# Fitting a nanobody to a bacterial thioesterase domain-containing protein

A surface that mixes greasy and charged side chains poses a double problem: a binder must cover the nonpolar groups without stranding the polar ones away from water. The largely helical site considered here, on a bacterial thioesterase domain-containing protein, was such a surface. All structures and binding effects described below were computed, and none was measured.

Target sequence: MLQLFEKHQIIYFFMLKSSLSINVAWGHCDPANIVFYPNYFIWFDQSSHLLFDKAGANMSSLMKEFGVVGLPIVDAHSEFLAPSSYGDMIEVTSWVSEWRDKTLITSHEIHNKGRLAVKGTEVRIWAKPHPEDPNRLQGQSIPDSLRSRFEG

Starting nanobody (VHH): EVQLVESGGGLVQPGGSLRLSCAASGFTSDLKFGAWFRQAPGKEREGVSGINLEYGRLYYADSVKGRFTISSDNAKNTVYLQMNSLRPEDTAVYYCARARFRYGRSSPPDVIAYWGKGTLVTVSS

Predicted starting complex, target first:
Amino acid sequence: MLQLFEKHQIIYFFMLKSSLSINVAWGHCDPANIVFYPNYFIWFDQSSHLLFDKAGANMSSLMKEFGVVGLPIVDAHSEFLAPSSYGDMIEVTSWVSEWRDKTLITSHEIHNKGRLAVKGTEVRIWAKPHPEDPNRLQGQSIPDSLRSRFEG
Amino acid sequence: EVQLVESGGGLVQPGGSLRLSCAASGFTSDLKFGAWFRQAPGKEREGVSGINLEYGRLYYADSVKGRFTISSDNAKNTVYLQMNSLRPEDTAVYYCARARFRYGRSSPPDVIAYWGKGTLVTVSS
Repeated sequence: MLQLFEKHQIIYFFMLKSSLSINVAWGHCDPANIVFYPNYFIWFDQSSHLLFDKAGANMSSLMKEFGVVGLPIVDAHSEFLAPSSYGDMIEVTSWVSEWRDKTLITSHEIHNKGRLAVKGTEVRIWAKPHPEDPNRLQGQSIPDSLRSRFEG
Repeated sequence: EVQLVESGGGLVQPGGSLRLSCAASGFTSDLKFGAWFRQAPGKEREGVSGINLEYGRLYYADSVKGRFTISSDNAKNTVYLQMNSLRPEDTAVYYCARARFRYGRSSPPDVIAYWGKGTLVTVSS
């Protein structure tokens, strides 16, 4: 019991996270004067790039270092719990919540004045160009050397 | 087999400073995380500061940022916590830890961790 609690605290403390502050601008909003929802996905992506930069695994450099095309998204999901409006300052926090063999899940939270407003997840695949079809991708096992960079 | 020994605790007045040391012995080469946790009376243990000994990345709880500095001396296998501008709410038993993650193919990693016995820090007039 106590040992499990301590393990969770170490994971939480050392899990690498990114943080992106957004001042909601006029142009981010729809006619209802709340954030036009696709902007949340833009911000998830920006925050994901910050996360990978922090890890020393810049997404634009992955082909050179690992021979992969990057981390294409194969699934994306969001829950919109509260709106945000023009003039709000919101905080996007991102981390890798799950490592699978060939995929990883980035998770996002957006807080508005301390209240959780949006949750998001993206499933990304570690992939190289397909050896037989240049228009297709082939998933590859994620190397431990990548995973270890996100241990904070 | 792995042993961690904290030292440097004591009684200090508010605004004062202390430097904690955590000397590790045994086979520690794969324990790339160093950390300080603290536990005040009646409270749960909380993380204070951490260091990734491989990459040198530093971590601080918000309550100690700007006041505490973590560092290491790899030749002495020792992690330090410099605590400045101490406040009564910093009073706690401070524990050092050395840890690594153990990865599977999915799920959050497991943690392999070793803890010291703790050193008491009291901040009082």

Residues are numbered sequentially along each chain, without an antibody numbering scheme. In the starting model, the nanobody's three binding loops (CDR1 to CDR3) and part of its framework covered target Ile10, Ile11, Phe13 and Phe14, with salt bridges to target Glu6, Lys7 and Glu151 among others. Each variant was made from, and compared with, the best design so far, called the parent sequence.

## Variant 1: p.Ala113Pro

This CDR3 substitution was predicted to bind better and was carried forward. Proline, like alanine, only grazed target Ile10. Elsewhere, binder Tyr55 gained a hydrogen bond to target Ser148 and packing on Arg149, while binder Phe101 reached target Ile10. Proline restricts the backbone, so it may have helped by settling the loop.

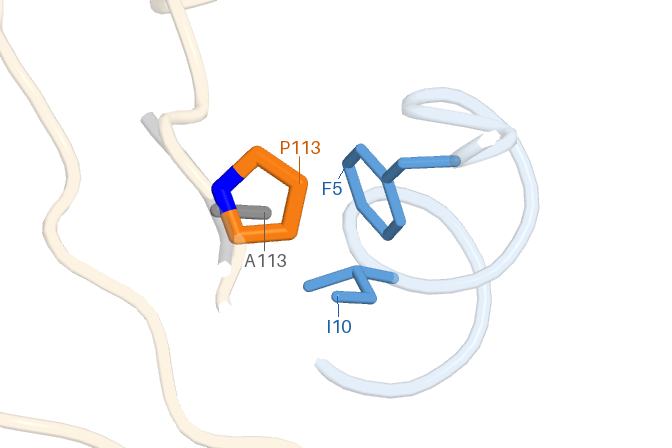
The p.Ala113Pro substitution near target Phe5 and Ile10, with the old side chain gray, the new one orange and target residues blue. The close-ups each come from a single predicted structure, whose polar contacts are dashed; only those that persist from model to model count as bonds in the text.

## Variant 2: p.Ala99Val

Valine at this CDR3 position left predicted binding about the same, and the parent sequence stayed. It rested on target Ile10 as alanine had, so its extra carbons found no new partner.

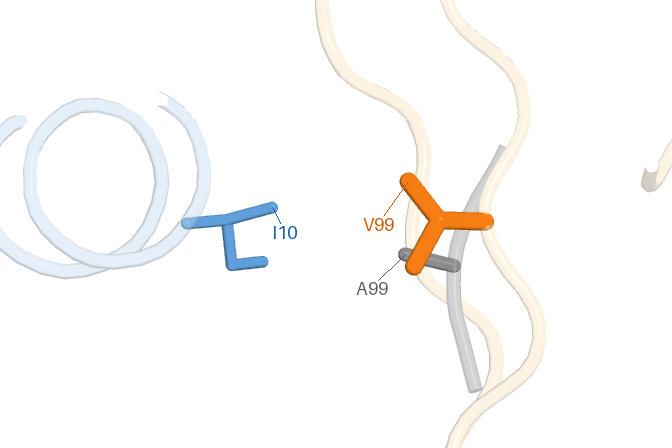
The p.Ala99Val substitution beside target Ile10.

## Variant 3: p.Pro109Asp

The modelled interaction got weaker with this CDR3 substitution, which was dropped. Proline had packed against target Glu151, whereas aspartate only brushed Leu4 and Lys7. Binder Tyr103 and Ser107 also lost hydrogen bonds to the target backbone, suggesting that the rigid ring had helped position the loop.

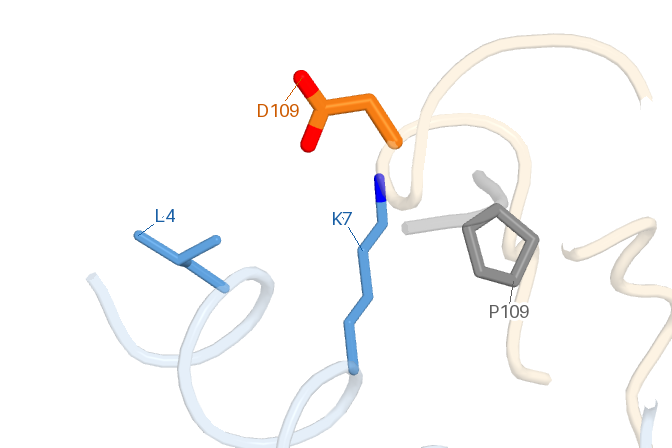
The p.Pro109Asp substitution with target Leu4 and Lys7, the old binder superimposed on the new pose.

## Variant 4: p.Arg57Pro

This CDR2 variant was predicted to bind far worse and was discarded. Arginine had lain against target Leu16 and hydrogen-bonded to the backbone of Ala55 and Arg149. Proline can neither reach that far nor donate a hydrogen bond, and it may also have distorted the loop. The variant could not be placed reliably on the target, so its contacts were unknown.

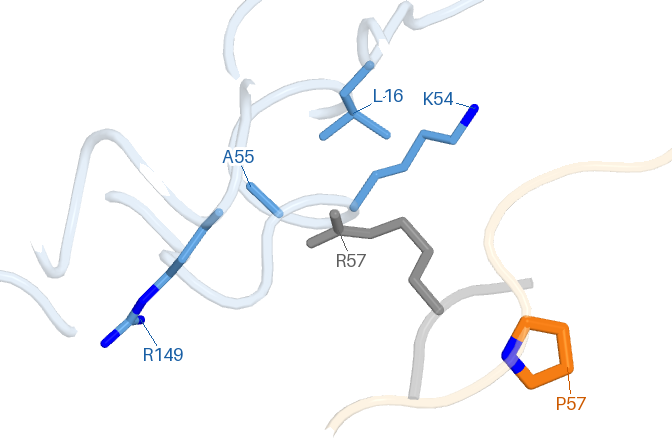
The p.Arg57Pro variant superimposed on the earlier pose, with target Leu16, Lys54, Ala55 and Arg149.

## Variant 5: p.Gly104Thr

Threonine here in CDR3 was computed to be roughly neutral and was not kept. Glycine's backbone hydrogen bond to target Arg147 gave way to a glancing contact. New hydrogen bonds from binder Arg57 and Tyr59 to the backbone of target Gly152 may have offset the loss.

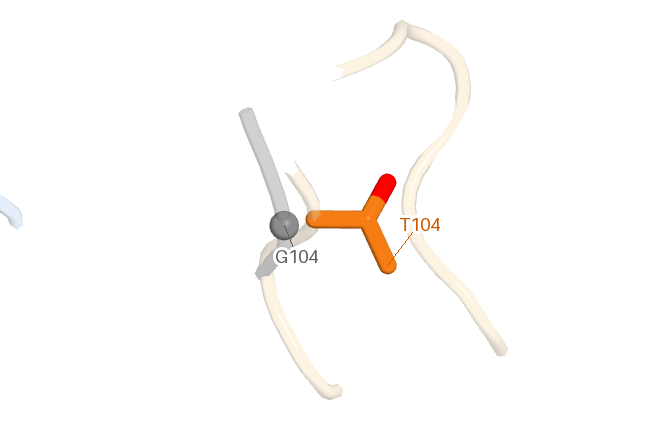
The p.Gly104Thr substitution, with no target residue near enough to be drawn.

## Variant 6: p.Phe33Ile/p.Tyr103Phe

This pair was predicted to bind far better and became the parent sequence. In CDR1, Ile33 kept phenylalanine's packing on target Phe14 and Gly152. In CDR3, Tyr103 had packed on target Arg147 and Ser148 and hydrogen-bonded to the Glu151 backbone; Phe103, lacking the hydroxyl, lay against Asp144 instead. Binder Tyr59 gained a hydrogen bond to the backbone of target Gly152. These contacts did not readily explain so large a gain, and neither substitution was tested alone.

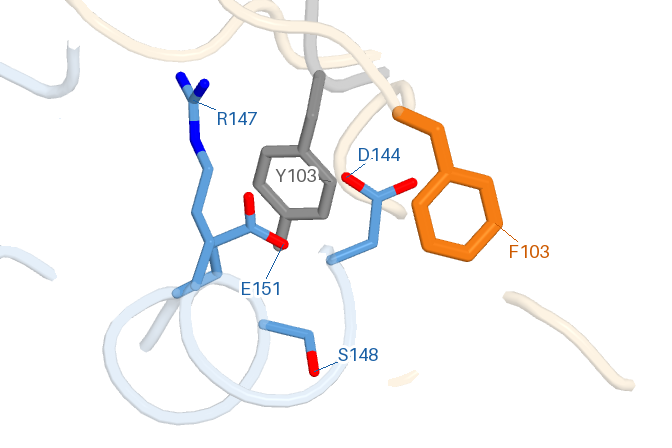
The p.Tyr103Phe substitution with target Asp144, Arg147, Ser148 and Glu151.

## Variant 7: p.Ile33Met/p.Ser106Asp

The double variant was expected to be a much weaker binder and was set aside. Met33 in CDR1 retained the contacts with target Phe14 and Gly152. In CDR3, serine had scarcely met target Arg147, while Asp106 formed a salt bridge with it but also approached the negative Glu151. The pose shifted, and binder Phe37, Tyr55 and Phe103 each lost a packing contact. Charge repulsion was a plausible cause, although the flexible methionine could also have contributed.

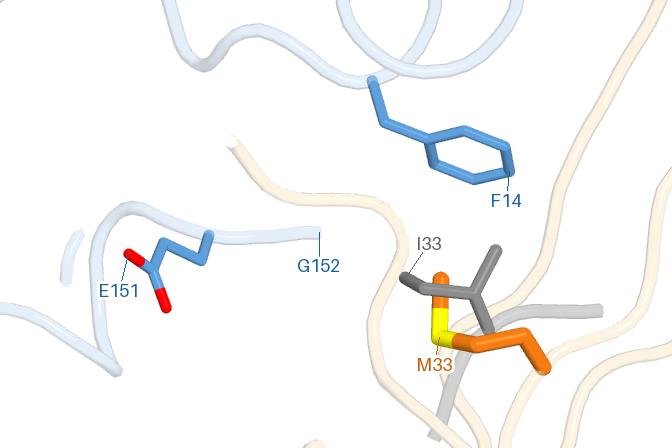
The p.Ile33Met substitution with target Phe14, Glu151 and Gly152.

## Variant 8: p.Ala99Ile

The modelled interaction got stronger, and this CDR3 substitution was carried forward. In this parent sequence alanine hardly reached target Ile10, whereas isoleucine packed on both Ile10 and Phe14. Binder Phe37 and Phe101 also closed in on target Phe14. Isoleucine's additional carbon probably let it span a gap that valine had not, although valine was tested in an earlier background.

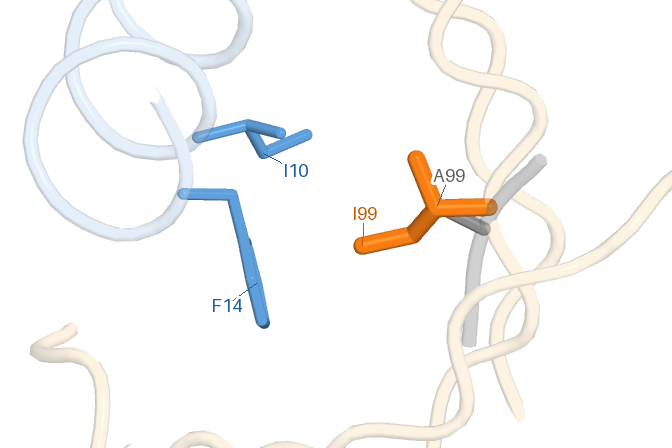
The p.Ala99Ile substitution with target Ile10 and Phe14.

## Variant 9: p.Arg57Thr/p.Val111Tyr

Together these substitutions were computed to be strongly unfavorable, and neither was kept. Arg57 in CDR2 had hydrogen-bonded to the backbone of target Lys54, Arg149 and Gly152, and the short threonine made none of these bonds. In CDR3, Tyr111 kept valine's packing on target Ile10 and Ile11 but lost Lys7. Removing arginine fitted the p.Arg57Pro result as an explanation, but tyrosine's bulk could not be excluded.

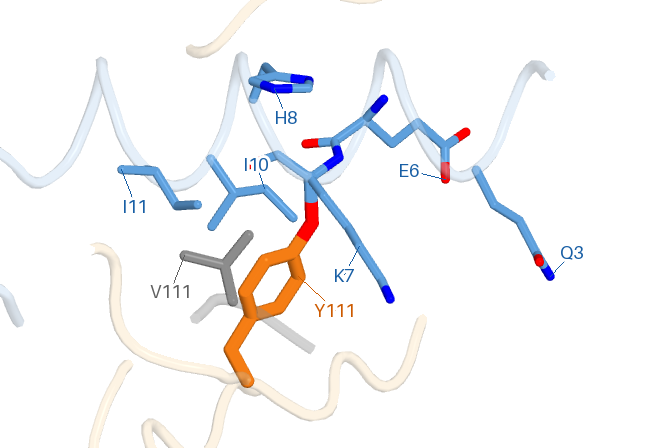
The p.Val111Tyr substitution with target Gln3, Glu6, Lys7, His8, Ile10 and Ile11.

## Variant 10: p.Asn52Ser/p.Phe101Pro

Predicted binding was far worse for this pair, so the parent sequence stood. Ser52 in CDR2 preserved asparagine's hydrogen bond to the backbone of target Gly152, though not its packing. In CDR3, Phe101 had covered target Phe14, Met15 and Glu151, but proline touched only Glu151. Binder Phe103 moved from target Trp99, Arg147 and Phe150 toward Ile11 and Phe14. Disrupted aromatic packing seemed the likelier cause, though it was not isolated.

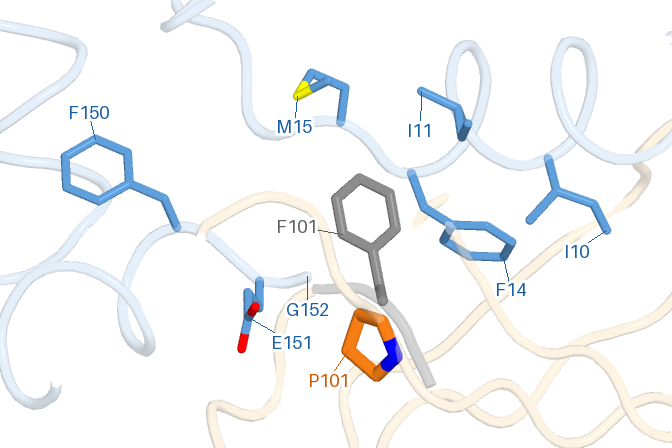
The p.Phe101Pro substitution amid target Ile10, Ile11, Phe14, Met15, Phe150, Glu151 and Gly152.

## Variant 11: p.Ser107Gly

This CDR3 variant scored about level with the parent sequence in predicted binding and was not adopted. Glycine gave up serine's hydrogen bond to the backbone of target Ser97, while binder Tyr59 gained one to the backbone of target Phe14. The serine's bond appeared dispensable.

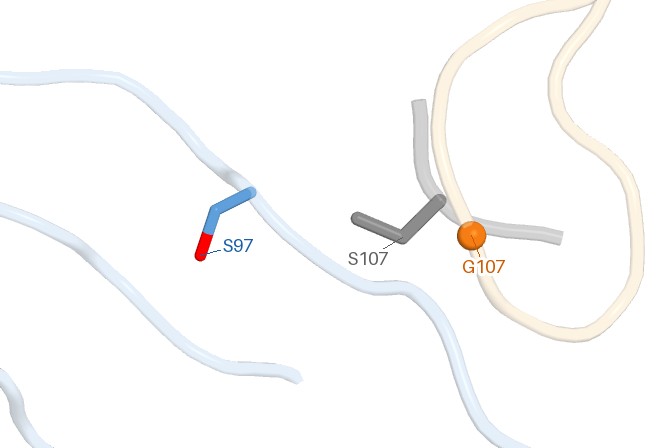
The p.Ser107Gly substitution beside target Ser97.

## Variant 12: p.Pro108Asn

The modelled interaction hardly changed, and this CDR3 position remained proline. Its ring had only skimmed target Ile11, and asparagine found no lasting partner, so there was apparently little to lose.

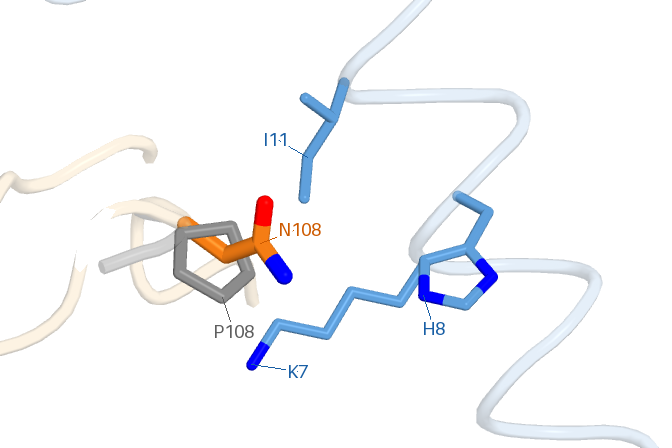
The p.Pro108Asn substitution near target Lys7, His8 and Ile11.

## Variant 13: p.Ile33Arg

Arginine in this CDR1 position was computed to be highly unfavorable and was discarded. It still packed on target Phe14 and Gly152, and even added hydrogen bonds to the backbone of Ser148 and Glu151. However, binder Phe37 lost contact with target Phe14, and binder Phe101 with target Met15. The new bonds probably could not repay the cost of bringing a long, charged side chain into a nonpolar cluster.

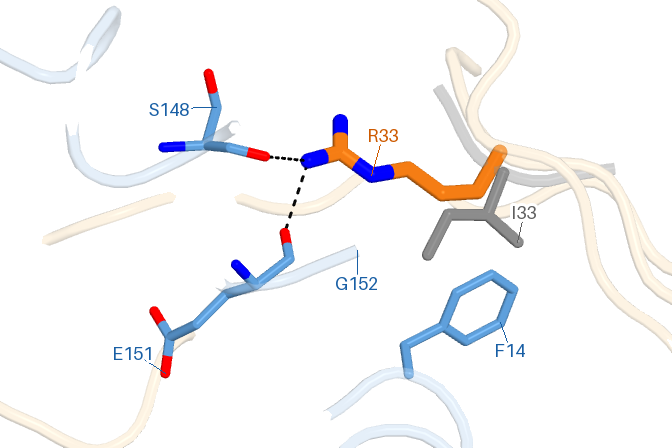
The p.Ile33Arg substitution with target Phe14, Ser148, Glu151 and Gly152.

## Variant 14: p.Lys32Arg

This CDR1 variant was expected to bind about as well as the parent sequence, which was retained. Lysine no longer had a persistent contact, and arginine formed a salt bridge with target Glu151. Exposed ion pairs often yield little because water already solvates both charges, which may have applied here.

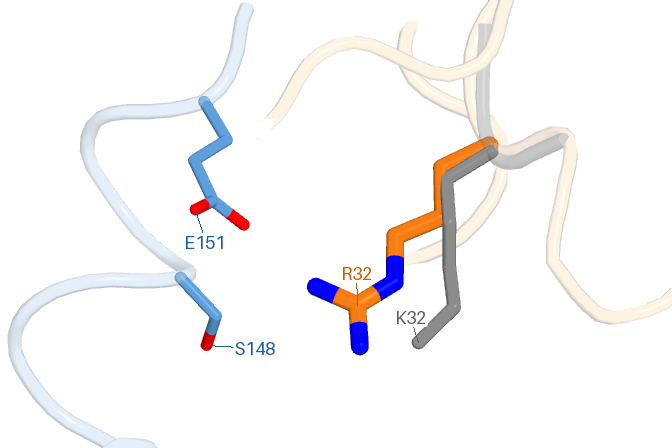
The p.Lys32Arg substitution with target Ser148 and Glu151.

## Variant 15: p.Ser107Asn

Asparagine at this CDR3 position made no clear difference to predicted binding and was not kept. It traded the hydrogen bond to the backbone of target Ser97 for packing on Glu98. As with glycine, the position appeared tolerant.

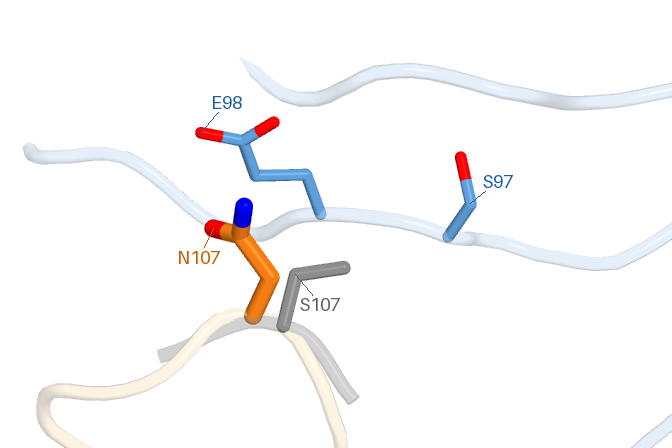
The p.Ser107Asn substitution with target Ser97 and Glu98.

## Variant 16: p.Leu31Asp

This CDR1 substitution was computed to be about neutral and was left out. Neither side chain held a steady contact with the target. Elsewhere, binder Phe101 gained packing while binder Tyr55 and Pro109 lost some, changes that may have cancelled.

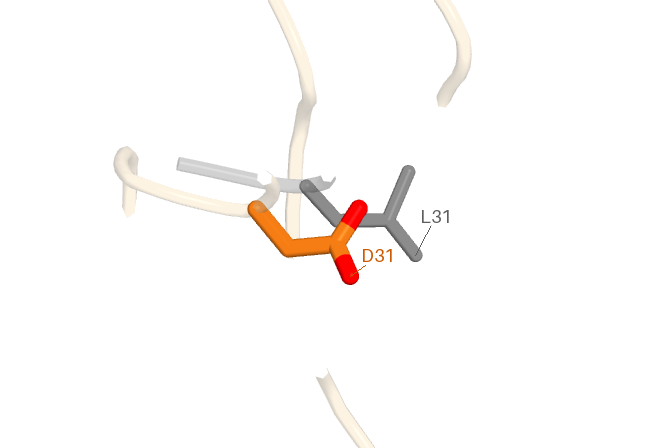
The p.Leu31Asp substitution, with no target residue within drawing range.

## What the target wants from a binder

The best design was variant 8, which carried p.Phe33Ile/p.Ala99Ile/p.Tyr103Phe/p.Ala113Pro. It was predicted to bind far better than the starting nanobody, and its interface was modelled with confidence.

Final sequence: EVQLVESGGGLVQPGGSLRLSCAASGFTSDLKIGAWFRQAPGKEREGVSGINLEYGRLYYADSVKGRFTISSDNAKNTVYLQMNSLRPEDTAVYYCARIRFRFGRSSPPDVIPYWGKGTLVTVSS

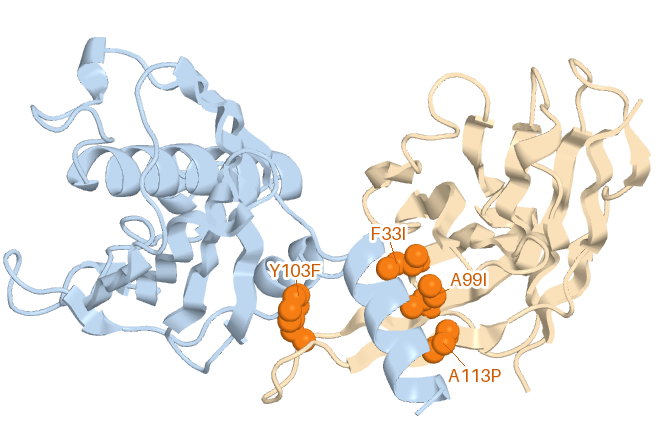
The whole final complex, with the target pale blue, the binder pale orange and side chains differing from the start as orange spheres.

The predictions favored close nonpolar packing over target Ile10, Ile11, Phe14 and Met15, supplied by binder Ile33, Phe37, Ile99, Phe101, Pro109 and Val111. Position 99 did best with an aliphatic side chain long enough to reach both target Ile10 and Phe14. Binder Phe103, favored jointly with Ile33, extended the aromatic cover to target Trp99 and Phe150, and proline was preferred at binder positions 109 and 113.

Around this core, the models favored a long hydrogen-bond donor, arginine, at binder position 57 to meet the target backbone at Lys54, Arg149 and Gly152. Binder Asn52, Tyr55 and Tyr59 added hydrogen bonds at target Ser148 and Gly152, while framework Arg45 and Trp115 held target Glu6. Binder positions 31, 32, 104, 107 and 108 tolerated the substitutions tried.

The predictions argued against arginine at binder position 33, aspartate at 109 and proline at 57. Less certainly, because they were tested only in pairs, they disfavored Met33, Ser52, Thr57, Pro101, Asp106 and Tyr111 in the binder. Above all, they did not reward an added salt bridge or hydrogen bond that came at the expense of packing.